The target was a PaaI family thioesterase from Bacillales.

Target sequence: MLYQDAQRTDMLRKKALLNELYDNIERCSIEELELLKHLTNSLNKTRGSGFHFLGHSLGIEWVAENEAVMHLGLHNENRYGHAQGGALYTLADVTIAKQIIDKLPDDKNVYTLEMKMNYFKPGHGGQLHAKSSILHWGRKTVVGECDILDESEELVAKAIGTFYVARKRV

Starting binder, a nanobody numbered sequentially along its chain: QVQLQESGGGLVQPGGSLRLSCAASGTGPELYSMGWYRQAPGKERELVASITRTLVTKYAESVEGRFTISRDNVKNTLYLQMNSLKPEDTAMYYCRDLNRSSWGQGTQVTVSS

Modelled complex:
């Protein structure tokens, strides 16, 4: 396939995808359009930052090395309008990991080995706050915890996990 | 990538005010969660204030009520309004993009009695 023909093929495929997306978007409610807007904004944030699409799409934003907020909405709530349990798990995981990675040299990375979360009450409201702390910094492993609080500063969930520190692979 | 440049530091009397600015430049990337940090001689660097793109703010207890963080997303500029300054506020002040671990070069604030 000639290079110029490949570019034309990609342009035609992109056009077809855009037409399909346009038709789907026209059928959306206002609420569904706000969700799509959130998702496309999350793609833009991923391209412009070091934080992954899952975190952005869940509405996670950093407020400190050991603190994050997660905005609640259609993107991360269950059918009852409460924060989905897996979203809370991800919030805790990334908050602990950020506190660890921010203290590491650039040639090191952090991996979750295990994490347990206890859910104490439904997460609801406008946003939830995650606060992490390091319980033990070993040679190769770090033990951390994360509290997830509502806007009244009441505990919604708590995680504890073990993380592995290793050299980044080439 | 994003390049961060602090300005607005200087020498001021106790009770005075300063406004720090952090200008972001470079191709493409927009500012997300941003923070002001400070480091006094012999001390660890500490978070002073932070602000998310959605304008959620956090302040250190030592500065709450006296400092105000703000941002201009059109100009890609972060600000720290510092009022009622105390000698304890003397430090090198840095801005940081919390999403990219990018740091500025710092601007010195000196509050002398």
């Amino acid at each position: 396939m000639l290079y110029q023909d490949a570019q034309r093929t990609d342009m035609l495929r992109k056009k077809a995808l855009l037409n399909e997306l346009y038709d789907n978007i026209e059928r959306c409610s206002i609420e569904e359009l706000e969700l799509l807007k959130h998702l496309t904004n999350s793609l833009n944030k991923t391209r412009g930052s070091g934080f992954h699409f899952l975190g952005h799409s869940l509405g996670i934003e950093w407020v400190a090395e050991n603190e994050a907020v997660m905005h609640l909405g259609l993107h991360n709530e269950n059918r009852y309008g409460h924060a989905q349990g897996g979203a809370l798990y991800t919030l805790a995981d990334v908050t602990i990991a950020k506190q660890i990675i921010d203290k590491l040299p650039d040639d090191k990375n952090v991996y979750t080995l295990e994490m347990k979360m206890n859910y104490f009450k439904p997460g609801h409201g406008g946003q939830l706050h995650a606060k992490s702390s390091i319980l033990h910094w070993g040679r190769k492993t770090v033990v951390g915890e994360c509290d997830i609080l509502d806007e009244s500063e009441e505990l919604v969930a708590k995680a504890i996990g073990t993380f592995y520190v290793a050299r980044k692979r080439v | 990538q994003v390049q961060l440049q602090e300005s607005g530091g200087g020498l001021v009397q106790p009770g005075g005010s300063l406004r720090l600015s952090c200008a972001a430049s470079g191709t493409g990337p927009e500012l997300y969660s941003m923070g002001w940090y400070r480091q006094a001689p012999g001390k660890e660097r500490e978070l002073v204030a932070s602000i998310t793109r959605t304008l959620v703010t956090k302040y250190a207890e030592s500065v709450e009520g006296r400092f105000t963080i703000s941002r201009d997303n059109v100009k890609n500029t972060l600000y720290l309004q510092m009022n009622s300054l105390k000698p304890e506020d003397t430090a090198m002040y840095y801005c940081r993009d919390l999403n990219r671990s990018s740091w500025g070069q710092g601007t010195q604030v000196t509050v002398s009695s």

All structures and effects described here come from computational predictions evaluated at the binding interface, and none was measured.

The first mutant changed the binder's S to K at position 33, in CDR1. The serine lay against target W62, a strand residue, and made a hydrogen bond to its backbone. Computed binding went down sharply, and the starting design was kept. The lysine mutant could not be placed on the target with confidence. A serine that reaches the backbone of a strand sits very close to it, so there was probably no room for a long, charged side chain.

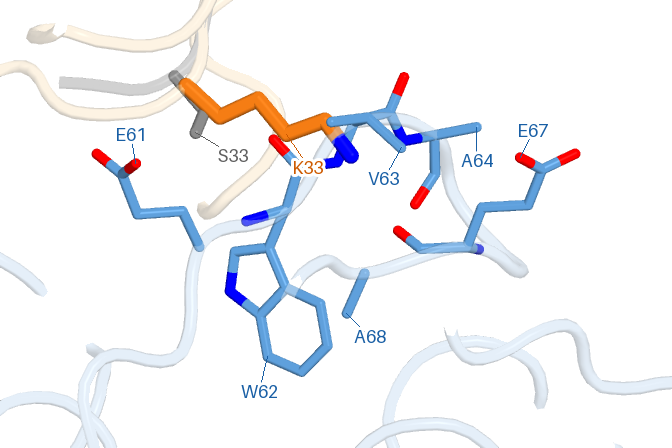
S to K at position 33, laid onto the earlier design's pose near target E61, W62, V63 and A64, with the old side chain in gray, the new one in orange and target residues in blue. Here and below, any dashes link polar atoms that lie close in one sampled model; a bond that most other predictions lack is treated as absent in the text.

The next swap was L to G at position 55, in CDR2, where the leucine had no consistent contact with the target. Computed binding went up, and this mutant became the best design so far. The glycine made no consistent contact either, although binder P29 now rested against target G48. The contacts did not clearly explain the gain. Glycine allows backbone angles that other residues disfavor, and it may have eased the turn of CDR2.

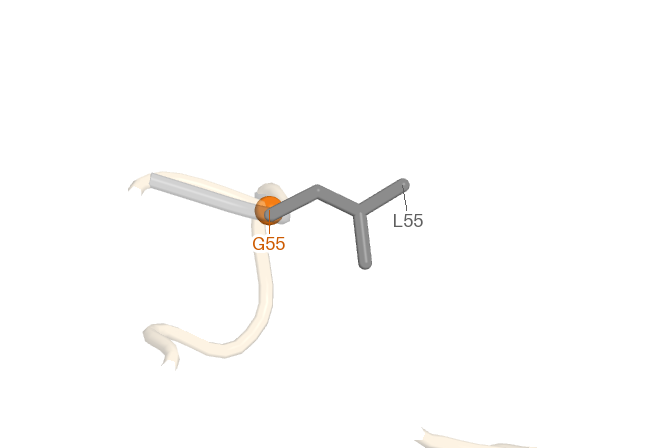
L to G at position 55, with no target residue near enough to be drawn.

In CDR3 of this design, N was changed to Y at position 99. The asparagine touched target W62 and was hydrogen-bonded to it. Computed binding stayed about level, and the swap was not kept. The tyrosine lay among target S49, F51, H56 and W62 and formed a hydrogen bond to the W62 backbone, while binder P29 lost its contact with G48. This largely aromatic patch appeared to have space for a ring, but the wider contact brought no net predicted benefit.

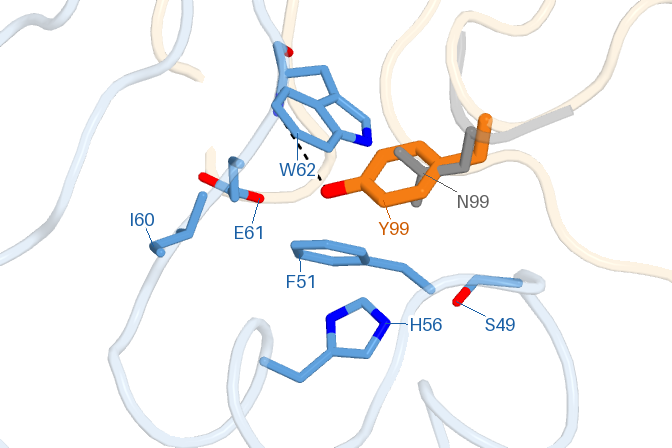
N to Y at position 99, with target S49, F51, H56 and W62.

Another mutant carried S to Y at position 33, replacing the serine that sat against target W62 and bonded to its backbone. The result was a large drop in computed binding, so the serine stayed. No reliable arrangement of the complex emerged. Tyrosine retains a hydroxyl group but holds it at the far end of a bulky ring, which probably could neither fit the space nor reach the same backbone partner.

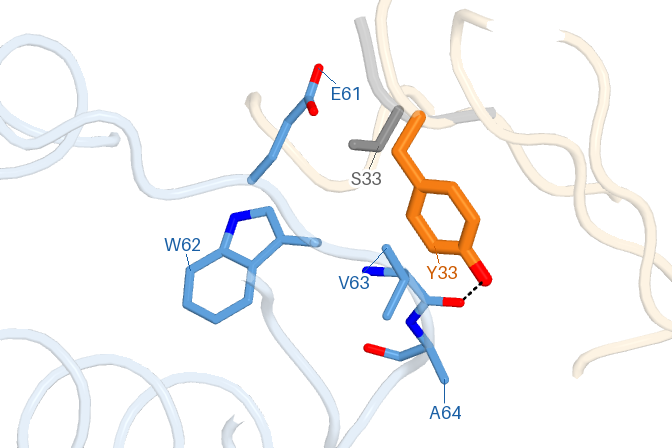
Y in place of S at position 33, beside target E61, W62, V63 and A64.

Also in CDR1, P was swapped to L at position 29. The proline touched G48, in a loop of the target. Computed binding fell steeply, with no dependable placement of the binder, and the swap was dropped. The contact with G48 seemed an unlikely explanation, since the mutant at position 99 had lost it at no net cost. More plausibly, the proline ring restrained CDR1 in a useful shape that leucine did not maintain.

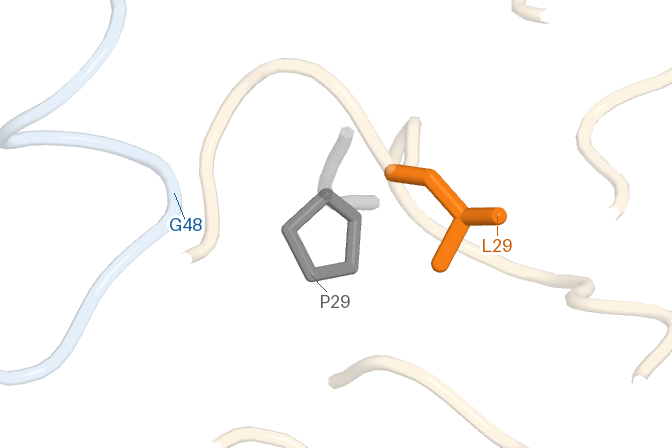
P to L at position 29, laid onto the earlier design's pose next to target G48.

The following mutant had R to D at position 100, in CDR3, where the arginine donated a hydrogen bond to the backbone of target G48. Computed binding went down, and the arginine was retained. The aspartate found no lasting partner, and the binder shifted on the target. Binder Y32 and S33 picked up contacts with E61, and T54 came to rest against H71. However, S33 no longer lay against W62, P29 left G48, and Y37 lost its hydrogen bond to E65. Aspartate is short and cannot normally donate a hydrogen bond to a backbone carbonyl, so the swap probably released an anchor on the target loop.

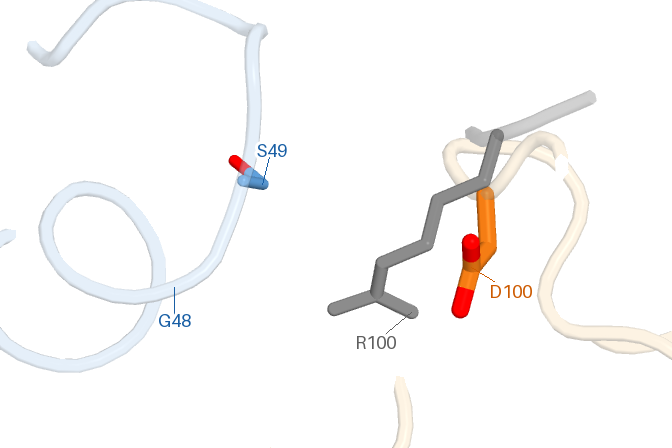
R to D at position 100, with target G48 and S49.

In CDR2, T was replaced with G at position 54. The threonine lay against target E61 and formed hydrogen bonds with both E61 and H71. This swap sent computed binding far down and was not carried forward. The prediction did not settle on a trustworthy complex. Glycine has no side chain to supply those hydrogen bonds, and a second glycine beside binder G55 may also have left the loop too flexible.

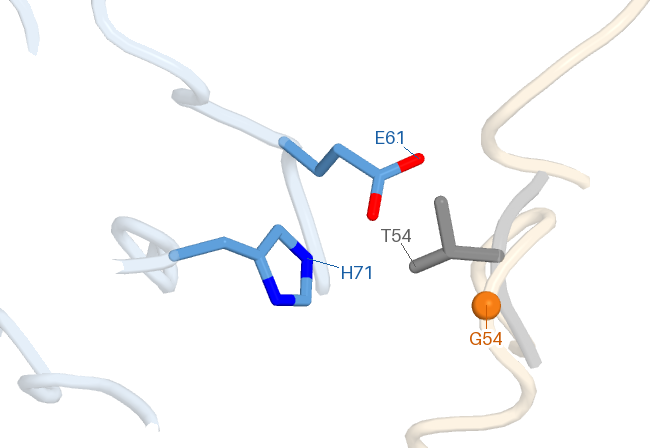
T to G at position 54, near target E61 and H71.

Position 100 was then changed from R to Y, again replacing the arginine bonded to the backbone of target G48. Computed binding dropped substantially, leaving the best design so far unchanged. The tyrosine rested against G48 and S49 without making the hydrogen bond. Elsewhere, binder T52 and T54 lost their hydrogen bonds to E61, P29 left G48, T54 leaned on H71, and R53 came close to the like charge of target K45. Together with the aspartate result, this suggested that the site favored a long, flexible hydrogen-bond donor, and that surface contact alone was no substitute.

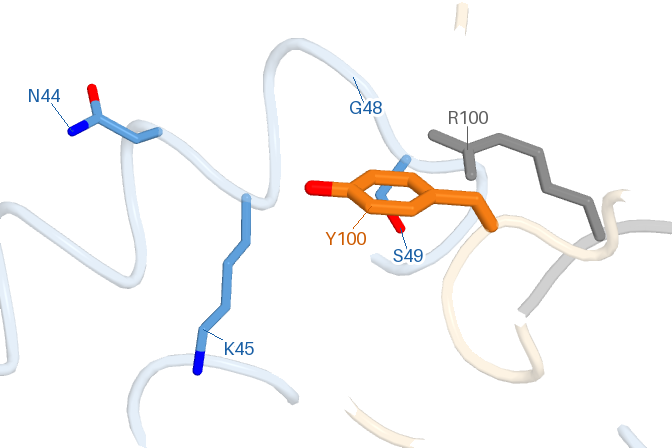
R to Y at position 100, with target N44, K45, G48 and S49.

The next mutant carried R to E at position 96, at the start of CDR3. The arginine formed salt bridges with target E65 and D102, while lying near the positive charge of target K98. A large fall in computed binding followed, and the swap was discarded. The binder's position on the target became uncertain. Glutamate would have put a negative charge beside two acidic residues, and that repulsion probably outweighed any attraction to K98.

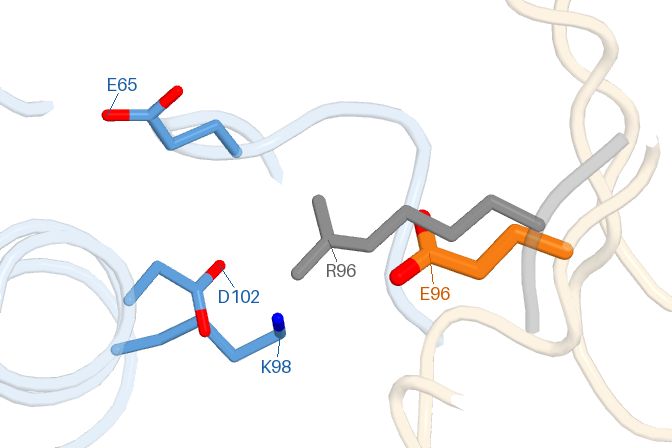
R to E at position 96, among target E65, K98 and D102.

Back in CDR1, S was swapped to I at position 33, the site of the hydrogen bond to the backbone of target W62. Computed binding went down by a wide margin, and serine was again retained. The model offered no convincing placement for this mutant. Isoleucine branches close to the backbone and has no hydroxyl, so it probably crowded the strand while giving up the bond. Basic, aromatic and aliphatic replacements had now fared alike, pointing to size as the shared problem.

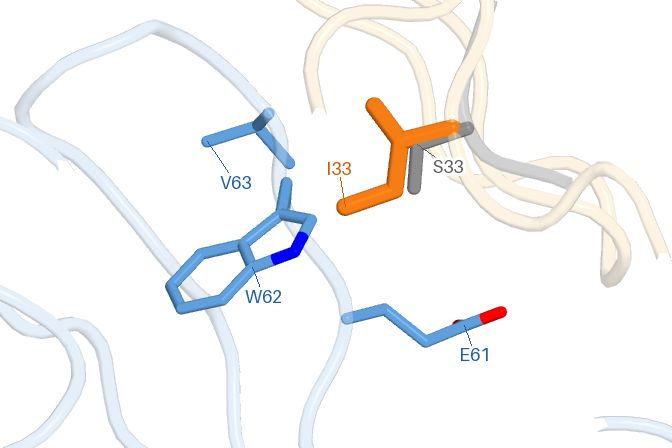
S to I at position 33, laid onto the earlier design's pose beside target E61, W62 and V63.

A further CDR1 mutant changed G to N at position 28, where the glycine had no regular contact with the target. Computed binding rose sharply, making this the best design so far, with both N28 and G55. The asparagine had no regular contact either, and the main additions appeared in CDR3. Binder R96 now lay against E65 and was no longer close to target K98, R100 touched S49, and S101 formed a hydrogen bond to D102. Binder P29 lost its contact with G48, as did framework L47 with A64. The effect seemed indirect: asparagine may have restricted the shape of CDR1 and let neighboring CDR3 settle more favorably, although the contacts did not establish this.

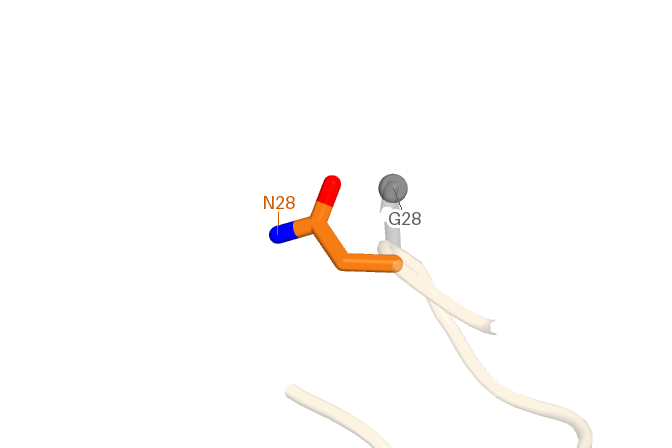
G to N at position 28, with no target residue within drawing range.

On that background, R was changed to E at position 53, in CDR2. The arginine's only contact was a hydrogen bond from its backbone to target E61. Computed binding went up again, and the swap joined N28 and G55 in the best design so far. The glutamate kept the backbone bond, lay against target K45 and formed a salt bridge with it. Binder N99 also gained a backbone hydrogen bond to target K98. Pairing with the lysine probably accounted for the gain, even though the new negative charge sat near E61.

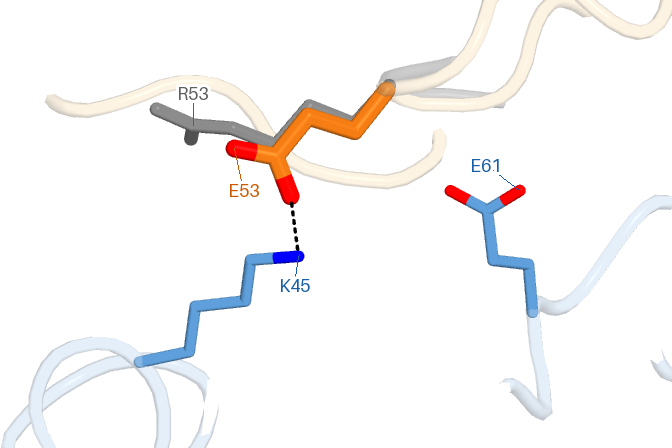
R to E at position 53, with target K45 and E61.

The adjacent residue was swapped next, T to L at position 52. The threonine touched target E61 and was hydrogen-bonded to it. Computed binding went down heavily, so the threonine remained. Leucine contacted E61, V63 and V69 but made no hydrogen bond. In CDR1, binder Y32 lost its contacts with G48 and S49, and S33 no longer rested against W62. Although the target valines offered a hydrophobic surface, the larger side chain probably deprived E61 of a polar partner and nudged CDR1 out of place.

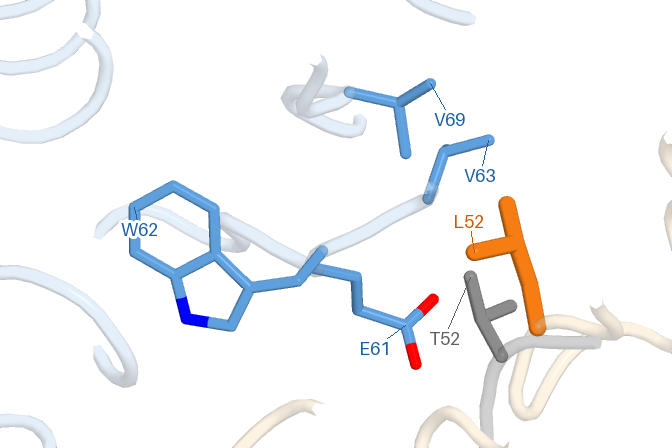
T to L at position 52, with target E61, W62, V63 and V69.

Another mutant had R to Y at position 96. In the best design so far, this arginine lay against target E65 and formed salt bridges with E65 and D102. Computed binding was essentially unchanged, and the swap was not adopted. Tyrosine kept the close contact with E65 without the salt bridges. Binder Y32 lost touch with G48, R100 lost touch with S49, and N99 gave up its backbone bond to target K98. A positive charge was therefore apparently dispensable here, provided that a large, non-acidic side chain still covered E65.

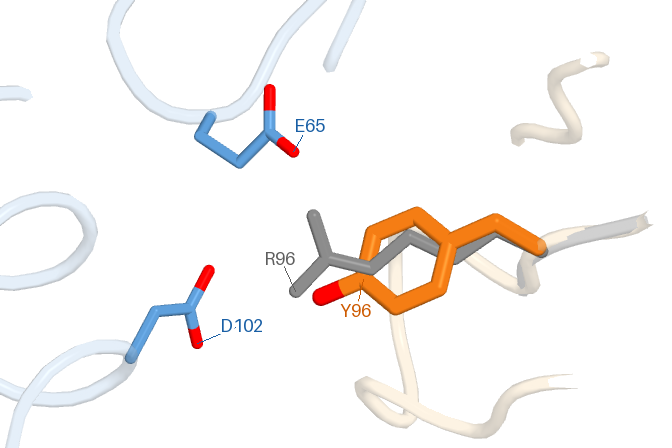
R to Y at position 96, beside target E65 and D102.

The same arginine, with its contacts to target E65 and D102, was then replaced by the swap R to P at position 96. Computed binding declined greatly, and the arginine was kept. Proline made no persistent contact with the target. Framework Y37 of the binder lost both its hydrogen bond and its close contact with E65, and N99 lost its backbone bond to target K98. Unlike tyrosine, proline was probably too short to reach E65, and its constrained backbone may have distorted the base of CDR3.

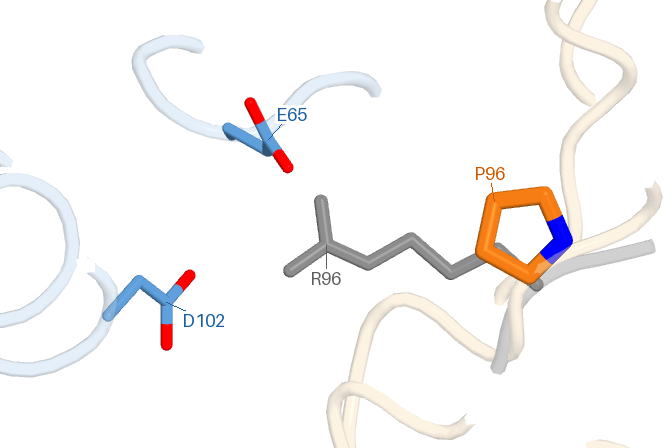
R to P at position 96, near target E65 and D102.

The swap S to Y at position 33 was repeated, now in the design containing N28, E53 and G55. The serine still lay against target W62 and bonded to its backbone. Computed binding once more went far down, and the swap was not kept. As before, the complex could not be modelled with confidence, suggesting that the changes elsewhere had opened no room for a ring beside the strand.

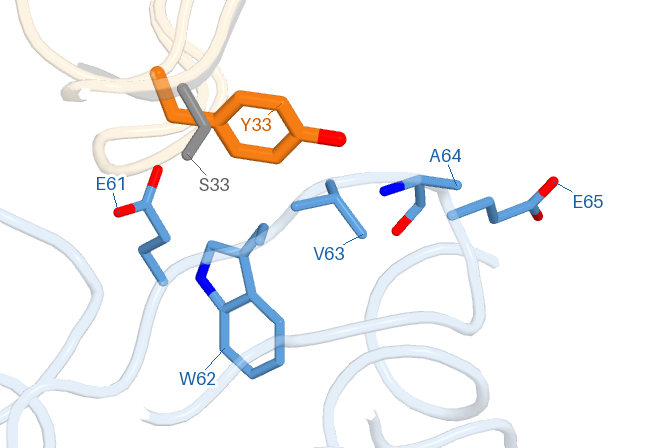
S to Y at position 33, with target E61, W62, V63, A64 and E65.

The best design overall combined G to N at position 28, R to E at position 53 and L to G at position 55. Its computed binding was far above that of the starting nanobody, and its interface was predicted with confidence.

Final sequence: QVQLQESGGGLVQPGGSLRLSCAASGTNPELYSMGWYRQAPGKERELVASITETGVTKYAESVEGRFTISRDNVKNTLYLQMNSLKPEDTAMYYCRDLNRSSWGQGTQVTVSS

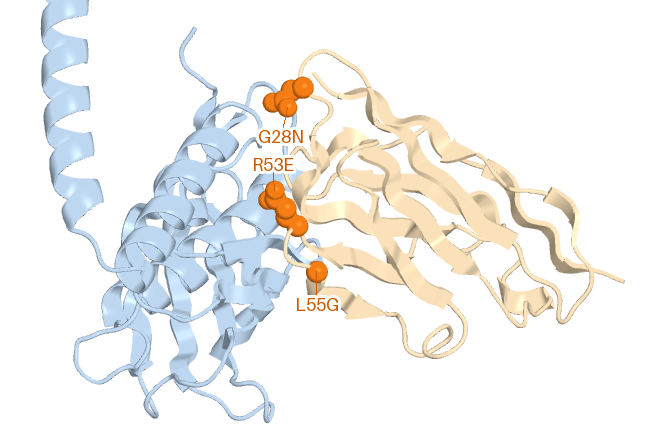
The whole final complex, with the target in pale blue, the binder in pale orange and the side chains that differ from the start as orange spheres.

Taken together, the predictions favored small polar side chains along the target strand from E61 to V63. Binder S33 bonded to the backbone of W62, and T52 and T54 bonded to E61, with T54 also reaching H71. Around this core, the models favored an acidic residue at position 53 to pair with target K45, and arginine at position 100 to reach the backbone of G48. Position 96 suited a large side chain against E65, either arginine or tyrosine, while position 99 accepted asparagine or tyrosine. Binder Y32, Y37, S50, V56, K58, L98 and S101 also contacted the target in the final model, but were never varied.

Loop residues with little or no direct contact also mattered, with the predictions favoring N28, P29 and G55, probably for their effects on loop shape. The changes they disfavored were added bulk at positions 33 and 52, loss of the side chain at 54, leucine at 29, glutamate or proline at 96, and aspartate or tyrosine at 100. In these models, wider surface contact did not make up for a lost, well-placed hydrogen bond at position 52 or 100.